Interviewer: The target is an HTH-type transcriptional regulator from Chloroflexota, possibly just one domain of it, and the binder is a 73-residue minibinder.

Target: MVSDETDSGDSTPPISGDPSTLSQFIENMGLHFEEYGIPRIGGKILGLLLIASRPVSPEEMAELLQVSRSSISTNLRTLMMAGLADRVSVPGERSDYYVFSDEAWENSLEMRLESIQTLREMAEEGLQGLAEDHPARQRMDEIIEWTALLEKSYEKILQEWQSRREIPA

Starting design: SSAEEEAEQFIRDQIALLAANPGDKAVSIAVNEASLEMLSKFAENDDEDSKRGYELVKKFYRFFLSEPLSPLV

This is the structural model for those sequences.
């Protein structure tokens, strides 16, 4: 007897594959991003979202990662502020669901560009506060020159990435 | 004082805390949580002062999140 399975799409596990391998990937992602100032659980959520075959709920994240729902919520807000995770709606579901952002790489580069621009602005402001012969002026000039080089390089990377993603359907 | 002045004071406090405690994970976590709480506080209001406070804290928080913290090297 063939019955309808039209509603079975939401019963699919968010992750399929070897649990040992997936656990190691998630752990490595947590460790990697911790070195860059992202709490370890934040990196684990990011790793989970990267390998998930569908949007994942905070309840599922808490269960899969064996952490509190509060920790999931805090780290999701961090990832969303960084543009690495997006909230999406799943029809028929009351809970919010999350995905790795389709624009995560662009968002990451843009955030780095903002940081570089902020650093240059601070150095430019610092120059205005220094006497003409102050020894720190050379260092401020070096910061400005270095950040300009980085900004130009990151803009090129962003442009290259965007052009590669504009492949016709 | 205004939301903008509150945001500026908050940012100075977080920078001072980070500077006094380099590499301290507990301090980093505390700064992360305090920043998210401050953003939520400002987001509860629609007035222009609160919006400016929100944008200031957001700019700081994105800078805090942008690794590496040593772009000079």
């Amino acid at each position: 007897m063939v019955s309808d399975e039209t509603d079975s799409g939401d019963s699919t596990p968010p992750i399929s594959g070897d649990p040992s391998t997936l656990s190691q990937f998630i752990e490595n992602m947590g460790l990697h991003f911790e070195e860059y100032g992202i709490p370890r659980i934040g990196g684990k959520i990011l790793g989970l979202l990267l390998i998930a075959s569908r949007p994942v709920s905070p309840e599922e994240m808490a269960e899969l990662l064996q952490v509190s729902r509060s920790s999931i919520s805090t780290n999701l807000r961090t990832l969303m502020m960084a543009g690495l995770a997006d909230r999406v709606s799943v029809p028929g579901e009351r809970s919010d669901y999350y995905v790795f952002s389709d624009e995560a790489w662009e968002n990451s580069l843009e955030m780095r560009l903002e940081s570089i621009q902020t650093l240059r602005e601070m150095a430019e402001e610092g120059l205005q506060g220094l006497a003409e012969d102050h020894p720190a002026r050379q260092r401020m000039d070096e910061i400005i020159e270095w950040t300009a080089l980085l900004e130009k390089s990151y803009e090129k990377i962003l442009q290259e990435w965007q052009s590669r993603r504009e492949i016709p359907a | 004082s205004s939301a903008e002045e509150e945001a500026e004071q908050f940012i100075r406090d977080q920078i001072a805390l980070l500077a006094a405690n380099p590499g301290d994970k507990a301090v980093s976590i505390a700064v992360n949580e305090a920043s998210l709480e401050m953003l939520s506080k400002f987001a509860e209001n629609d007035d222009e002062d609160s919006k400016r406070g929100y944008e200031l804290v957001k700019k700081f928080y994105r800078f805090f999140l942008s690794e590496p913290l040593s772009p000079l090297v």

How does this design sit?

Designer: Every structure and binding effect here is computed, and none is measured. The binder leans mainly on its third helix, where Lys58, Tyr61, Arg62 and Leu65 gather around the target's Met81. Tyr61 also hydrogen-bonds to the target's Thr78, and Arg62 forms a salt bridge with its Glu114. From the binder's second helix, Lys25 meets the target's Glu34 and Ser40 hydrogen-bonds to its Arg77.

Interviewer: What happens on changing the binder's leucine 72 to alanine?

Designer: The mutant ranks about level with the start. Leu72 touches the target's Leu119, while alanine finds no lasting partner, and binder Arg62 loses its packing against Met81. Those contacts seem dispensable in this pose. We keep leucine.

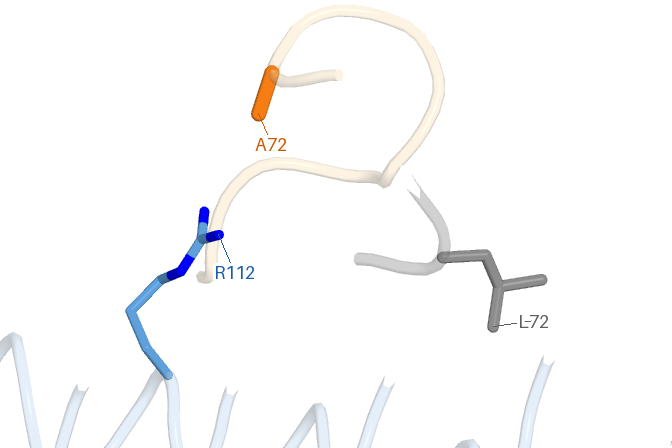
Leucine 72 to alanine near target Arg112, with the old binder laid onto the new pose, the old side chain gray, the new one orange and target residues blue. Only one of the repeated predictions is pictured each time, with dashes for its possible hydrogen bonds; a bond that most other predictions lack is treated as absent in the text.

Interviewer: And tyrosine 61 to asparagine?

Designer: That is predicted to bind worse. Tyrosine offers a hydroxyl to the target's Thr78 and a ring to its Met81. Asparagine can hydrogen-bond too, but is probably too short and polar to do both jobs. The mutant cannot be placed reliably, so its contacts are unknown.

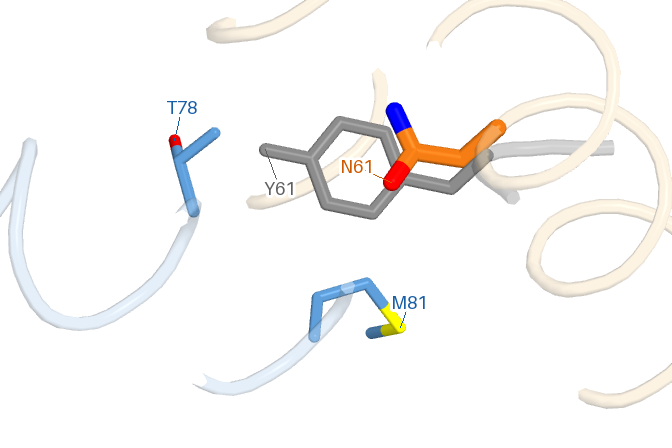
Tyrosine 61 to asparagine, with target Thr78 and Met81.

Interviewer: What about leucine 36 to methionine, in the second helix?

Designer: It ranks lower. Leu36 only grazes the target's Thr74, Arg77 and Thr78, and with methionine the pose becomes uncertain. Leucine's branched shape may fit better than a flexible chain, though such light contacts explain little.

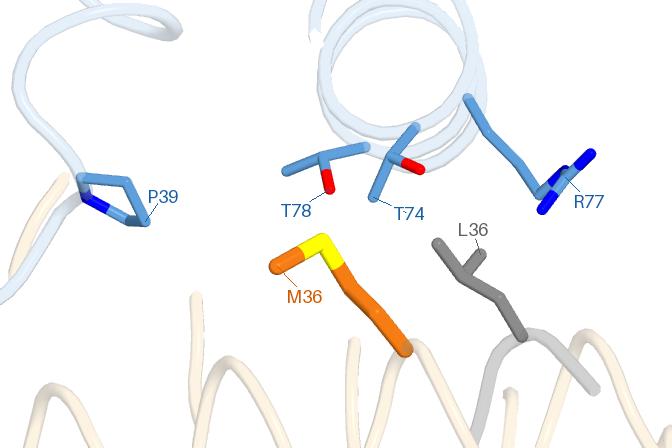
Leucine 36 to methionine, with target Pro39, Thr74, Arg77 and Thr78.

Interviewer: How does proline 71 to glycine fare?

Designer: This swap is predicted to stabilize the complex, and the mutant becomes the working design. Neither residue makes lasting contact with the target, so the cause is unclear. Replacing a rigid proline might let the end of the third helix settle differently.

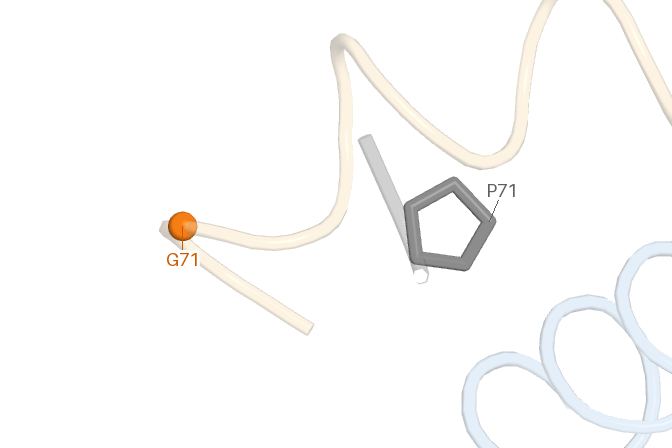
Proline 71 to glycine, with the old binder laid onto the new pose and no target residue near enough to draw.

Interviewer: Suppose we change lysine 25 to glutamate.

Designer: The mutant ranks below the working design. Lys25 now rests against the target's Glu35. Glutamate instead lies against Glu34, bringing negative charges together, and repulsion is a likely cost. Binder Tyr61 also loses its packing with the target's Thr78.

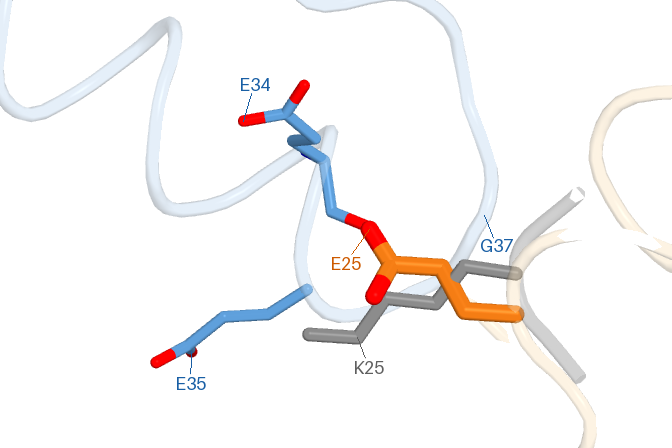
Lysine 25 to glutamate, with target Glu34, Glu35 and Gly37.

Interviewer: What does tyrosine 54 to glutamate do?

Designer: It is predicted to destabilize the complex. Tyr54, in the third helix, just brushes the target's Met81, and glutamate loses that touch. Binder Asn32 and Tyr61 also stop packing against the target's Pro39 and Thr78, respectively. The ring may support the surrounding interface in a way a charged side chain cannot.

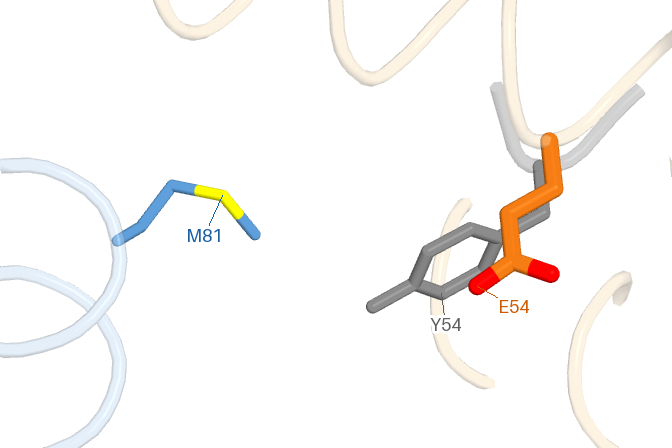
Tyrosine 54 to glutamate, with target Met81.

Interviewer: And lysine 25 to arginine?

Designer: Arginine is predicted to bind worse. It keeps the positive charge and lies against the target's Glu35 as lysine does, so the contacts don't explain the drop. Taken with the glutamate mutant, this suggests that shape matters here as well as charge.

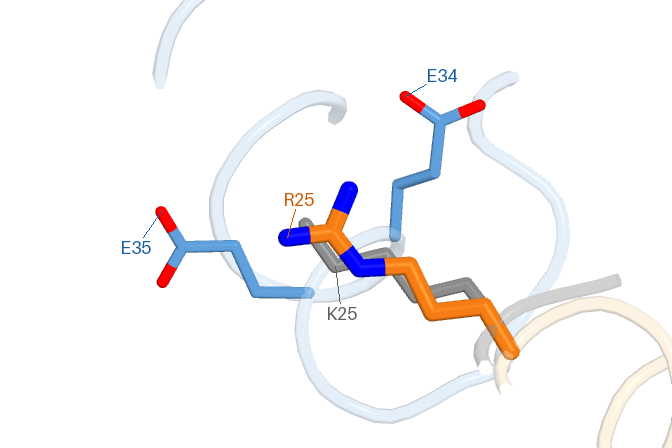
Lysine 25 to arginine, with target Glu34 and Glu35.

Interviewer: Where does phenylalanine 63 to methionine land?

Designer: It ranks higher and joins Gly71 in the working design. Phenylalanine sits against the target's Ser115, whereas methionine reaches Thr118. A flexible side chain may follow this helical surface more easily than a rigid ring. The gain comes even though binder Leu65 loses contact with the target's Met111.

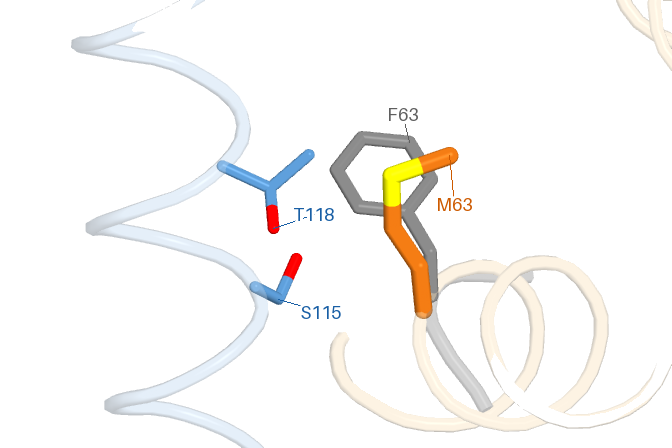
Phenylalanine 63 to methionine, with target Ser115 and Thr118.

Interviewer: What about leucine 36 to serine?

Designer: The prediction is that it binds worse. In the working design, Leu36 lies against the target's Arg77 and hydrogen-bonds to it through its own backbone. Serine keeps that bond and adds others to Arg77 and the backbone of Thr74, but gives up the packing. Contacts around the target's Gly37 and Ile38 also reshuffle, with binder Lys25 and Phe64 losing them and Ile29 and Leu65 reaching Ile38. Since methionine also ranks lower, leucine's particular shape seems worth more than extra hydrogen bonds.

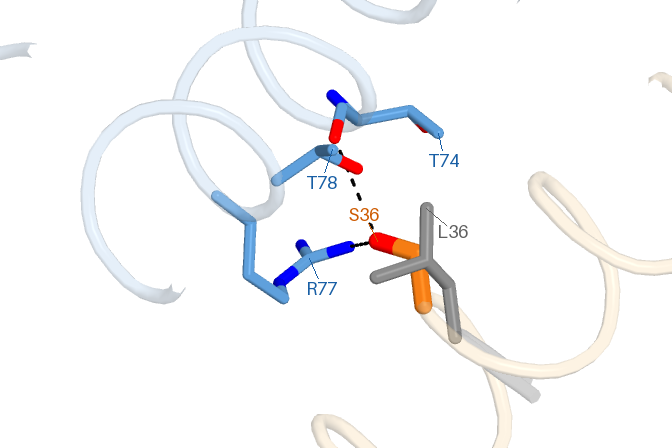
Leucine 36 to serine, with target Thr74, Arg77 and Thr78.

Interviewer: And proline 68 to arginine?

Designer: That mutant is predicted to bind far better and takes over as the working design. Both residues lie against the target's Tyr36 and Ile38. Binder Ile29 gains contact with Ile38, while Tyr61 loses its packing against Thr78. These shifts hardly explain so large a gain, and no new salt bridge appears. Proline lacks the backbone hydrogen a helix uses, so arginine may steady the third helix while its long side chain covers the same surface.

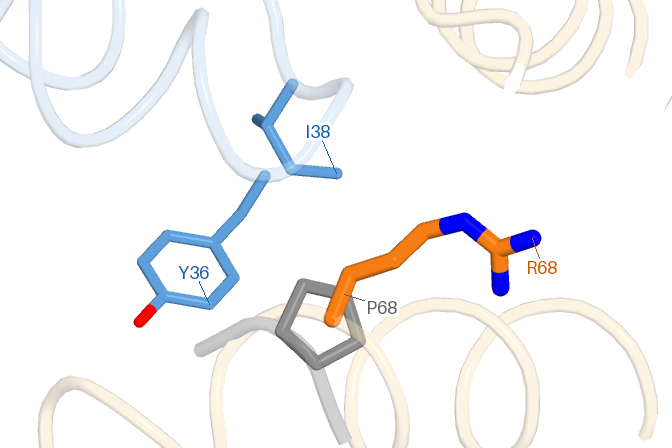
Proline 68 to arginine, with target Tyr36 and Ile38.

Interviewer: How about leucine 72 to valine?

Designer: The ranking hardly moves, so leucine stays. By now Leu72 sits against the target's His32 and Phe33. Valine keeps these and adds Tyr36, and binder Asn32 gains a hydrogen bond to the target's Thr78. Together with the earlier alanine, this suggests a position that tolerates smaller nonpolar residues.

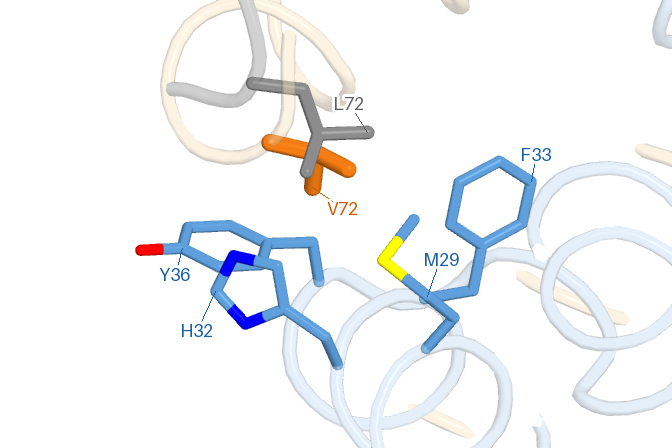
Leucine 72 to valine, with target Met29, His32, Phe33 and Tyr36.

Interviewer: What follows from phenylalanine 64 to glutamine?

Designer: It is predicted to destabilize the complex severely. Phe64 presses against Ile38 in a target loop, and glutamine holds no such contact. Binder Ser28 also loses its hydrogen bond to the backbone of neighbouring Gly37, and Leu65 regaining the target's Met111 does not compensate. The nonpolar ring probably anchors the binder to this loop.

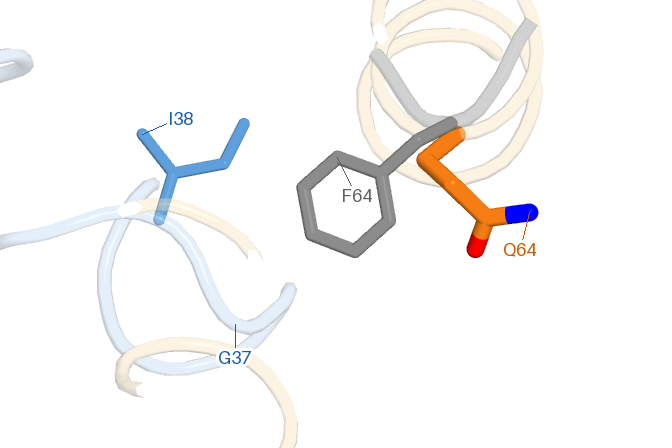
Phenylalanine 64 to glutamine, with target Gly37 and Ile38.

Interviewer: And glycine 53 to alanine?

Designer: Predicted binding is essentially unchanged. Alanine generally suits a helix better, but neither residue engages the target from this spot in the third helix. Glycine remains.

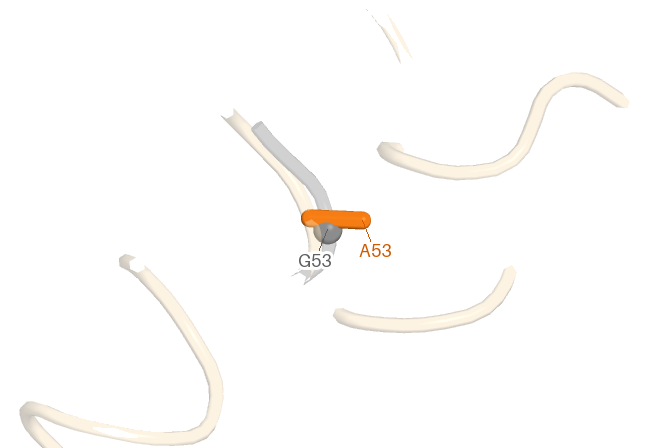
Glycine 53 to alanine, with no target residue near enough to draw.

Interviewer: What of phenylalanine 60 to tyrosine?

Designer: It ranks about the same, and the swap is not kept. Neither ring stays in contact with the target, so the added hydroxyl apparently has nothing to gain there.

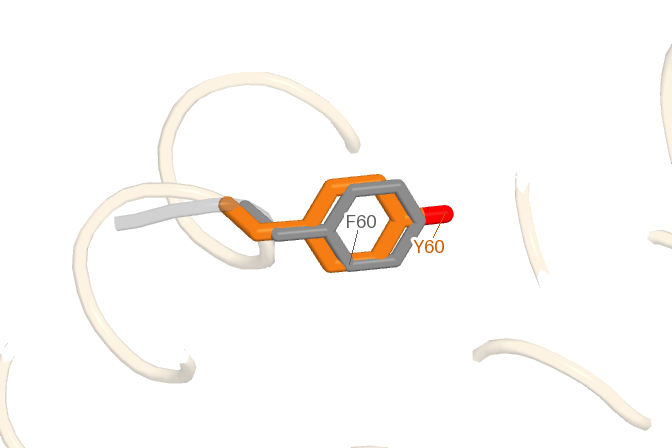
Phenylalanine 60 to tyrosine, with no target residue near enough to draw.

Interviewer: And glutamate 44 to alanine?

Designer: The complex is predicted to be about as stable as before. This second-helix position has no consistent target partner with either residue, which may be why losing the charge matters little. Glutamate stays.

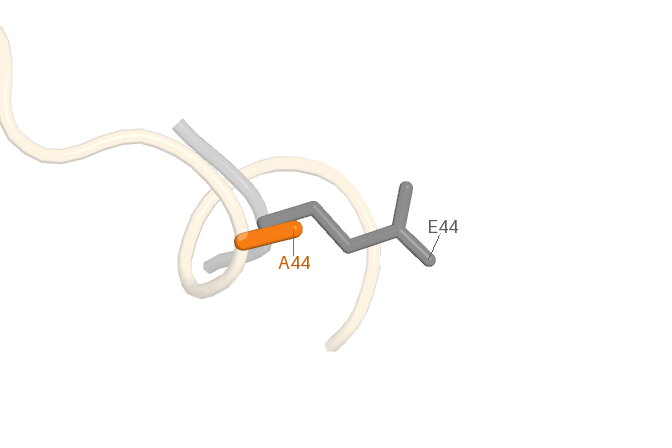
Glutamate 44 to alanine, with no target residue near enough to draw.

Interviewer: Which design comes out best overall?

Designer: The one carrying proline 71 to glycine, phenylalanine 63 to methionine and proline 68 to arginine. It is predicted to bind far better than the start, with a confidently modelled interface.

Final design: SSAEEEAEQFIRDQIALLAANPGDKAVSIAVNEASLEMLSKFAENDDEDSKRGYELVKKFYRMFLSERLSGLV

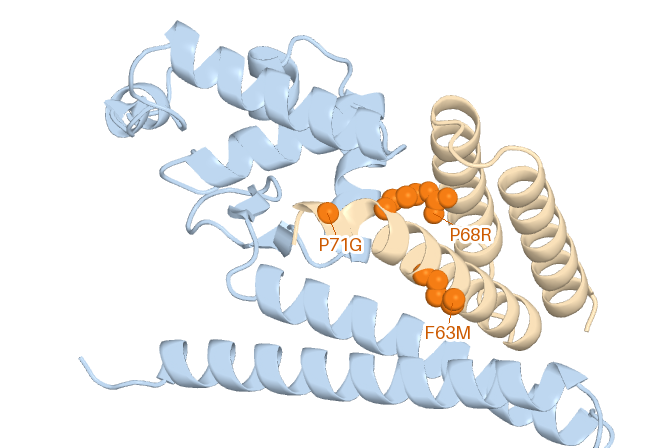
The whole final complex, with the target pale blue, the binder pale orange and side chains that differ from the start as orange spheres.

Interviewer: So what does this target want from a binder?

Designer: The predictions favor nonpolar cover for the target's loop from Gly37 to Pro39, supplied by binder Phe64 and Ile29, with Ser28 bonding to the loop's backbone. Around the target's Thr78 and Met81, they favor an aromatic hydrogen-bonder at binder position 61, with Tyr54 nearby. Lys58, Arg62 and Leu65 complete that patch, though no swap tests them.

Elsewhere, the binder does best with lysine at 25 beside the target's Glu35, leucine at 36 against Arg77, flexible methionine at 63 along Ser115 and Thr118, and arginine at 68 over Tyr36 and Ile38. Positions 44, 53, 60 and 72 tolerate the swaps tried. The predictions argue against prolines at 68 and 71, negative charge facing the target's Glu34 and Glu35, and trading the rings at 54, 61 and 64, or the leucine at 36, for smaller polar side chains.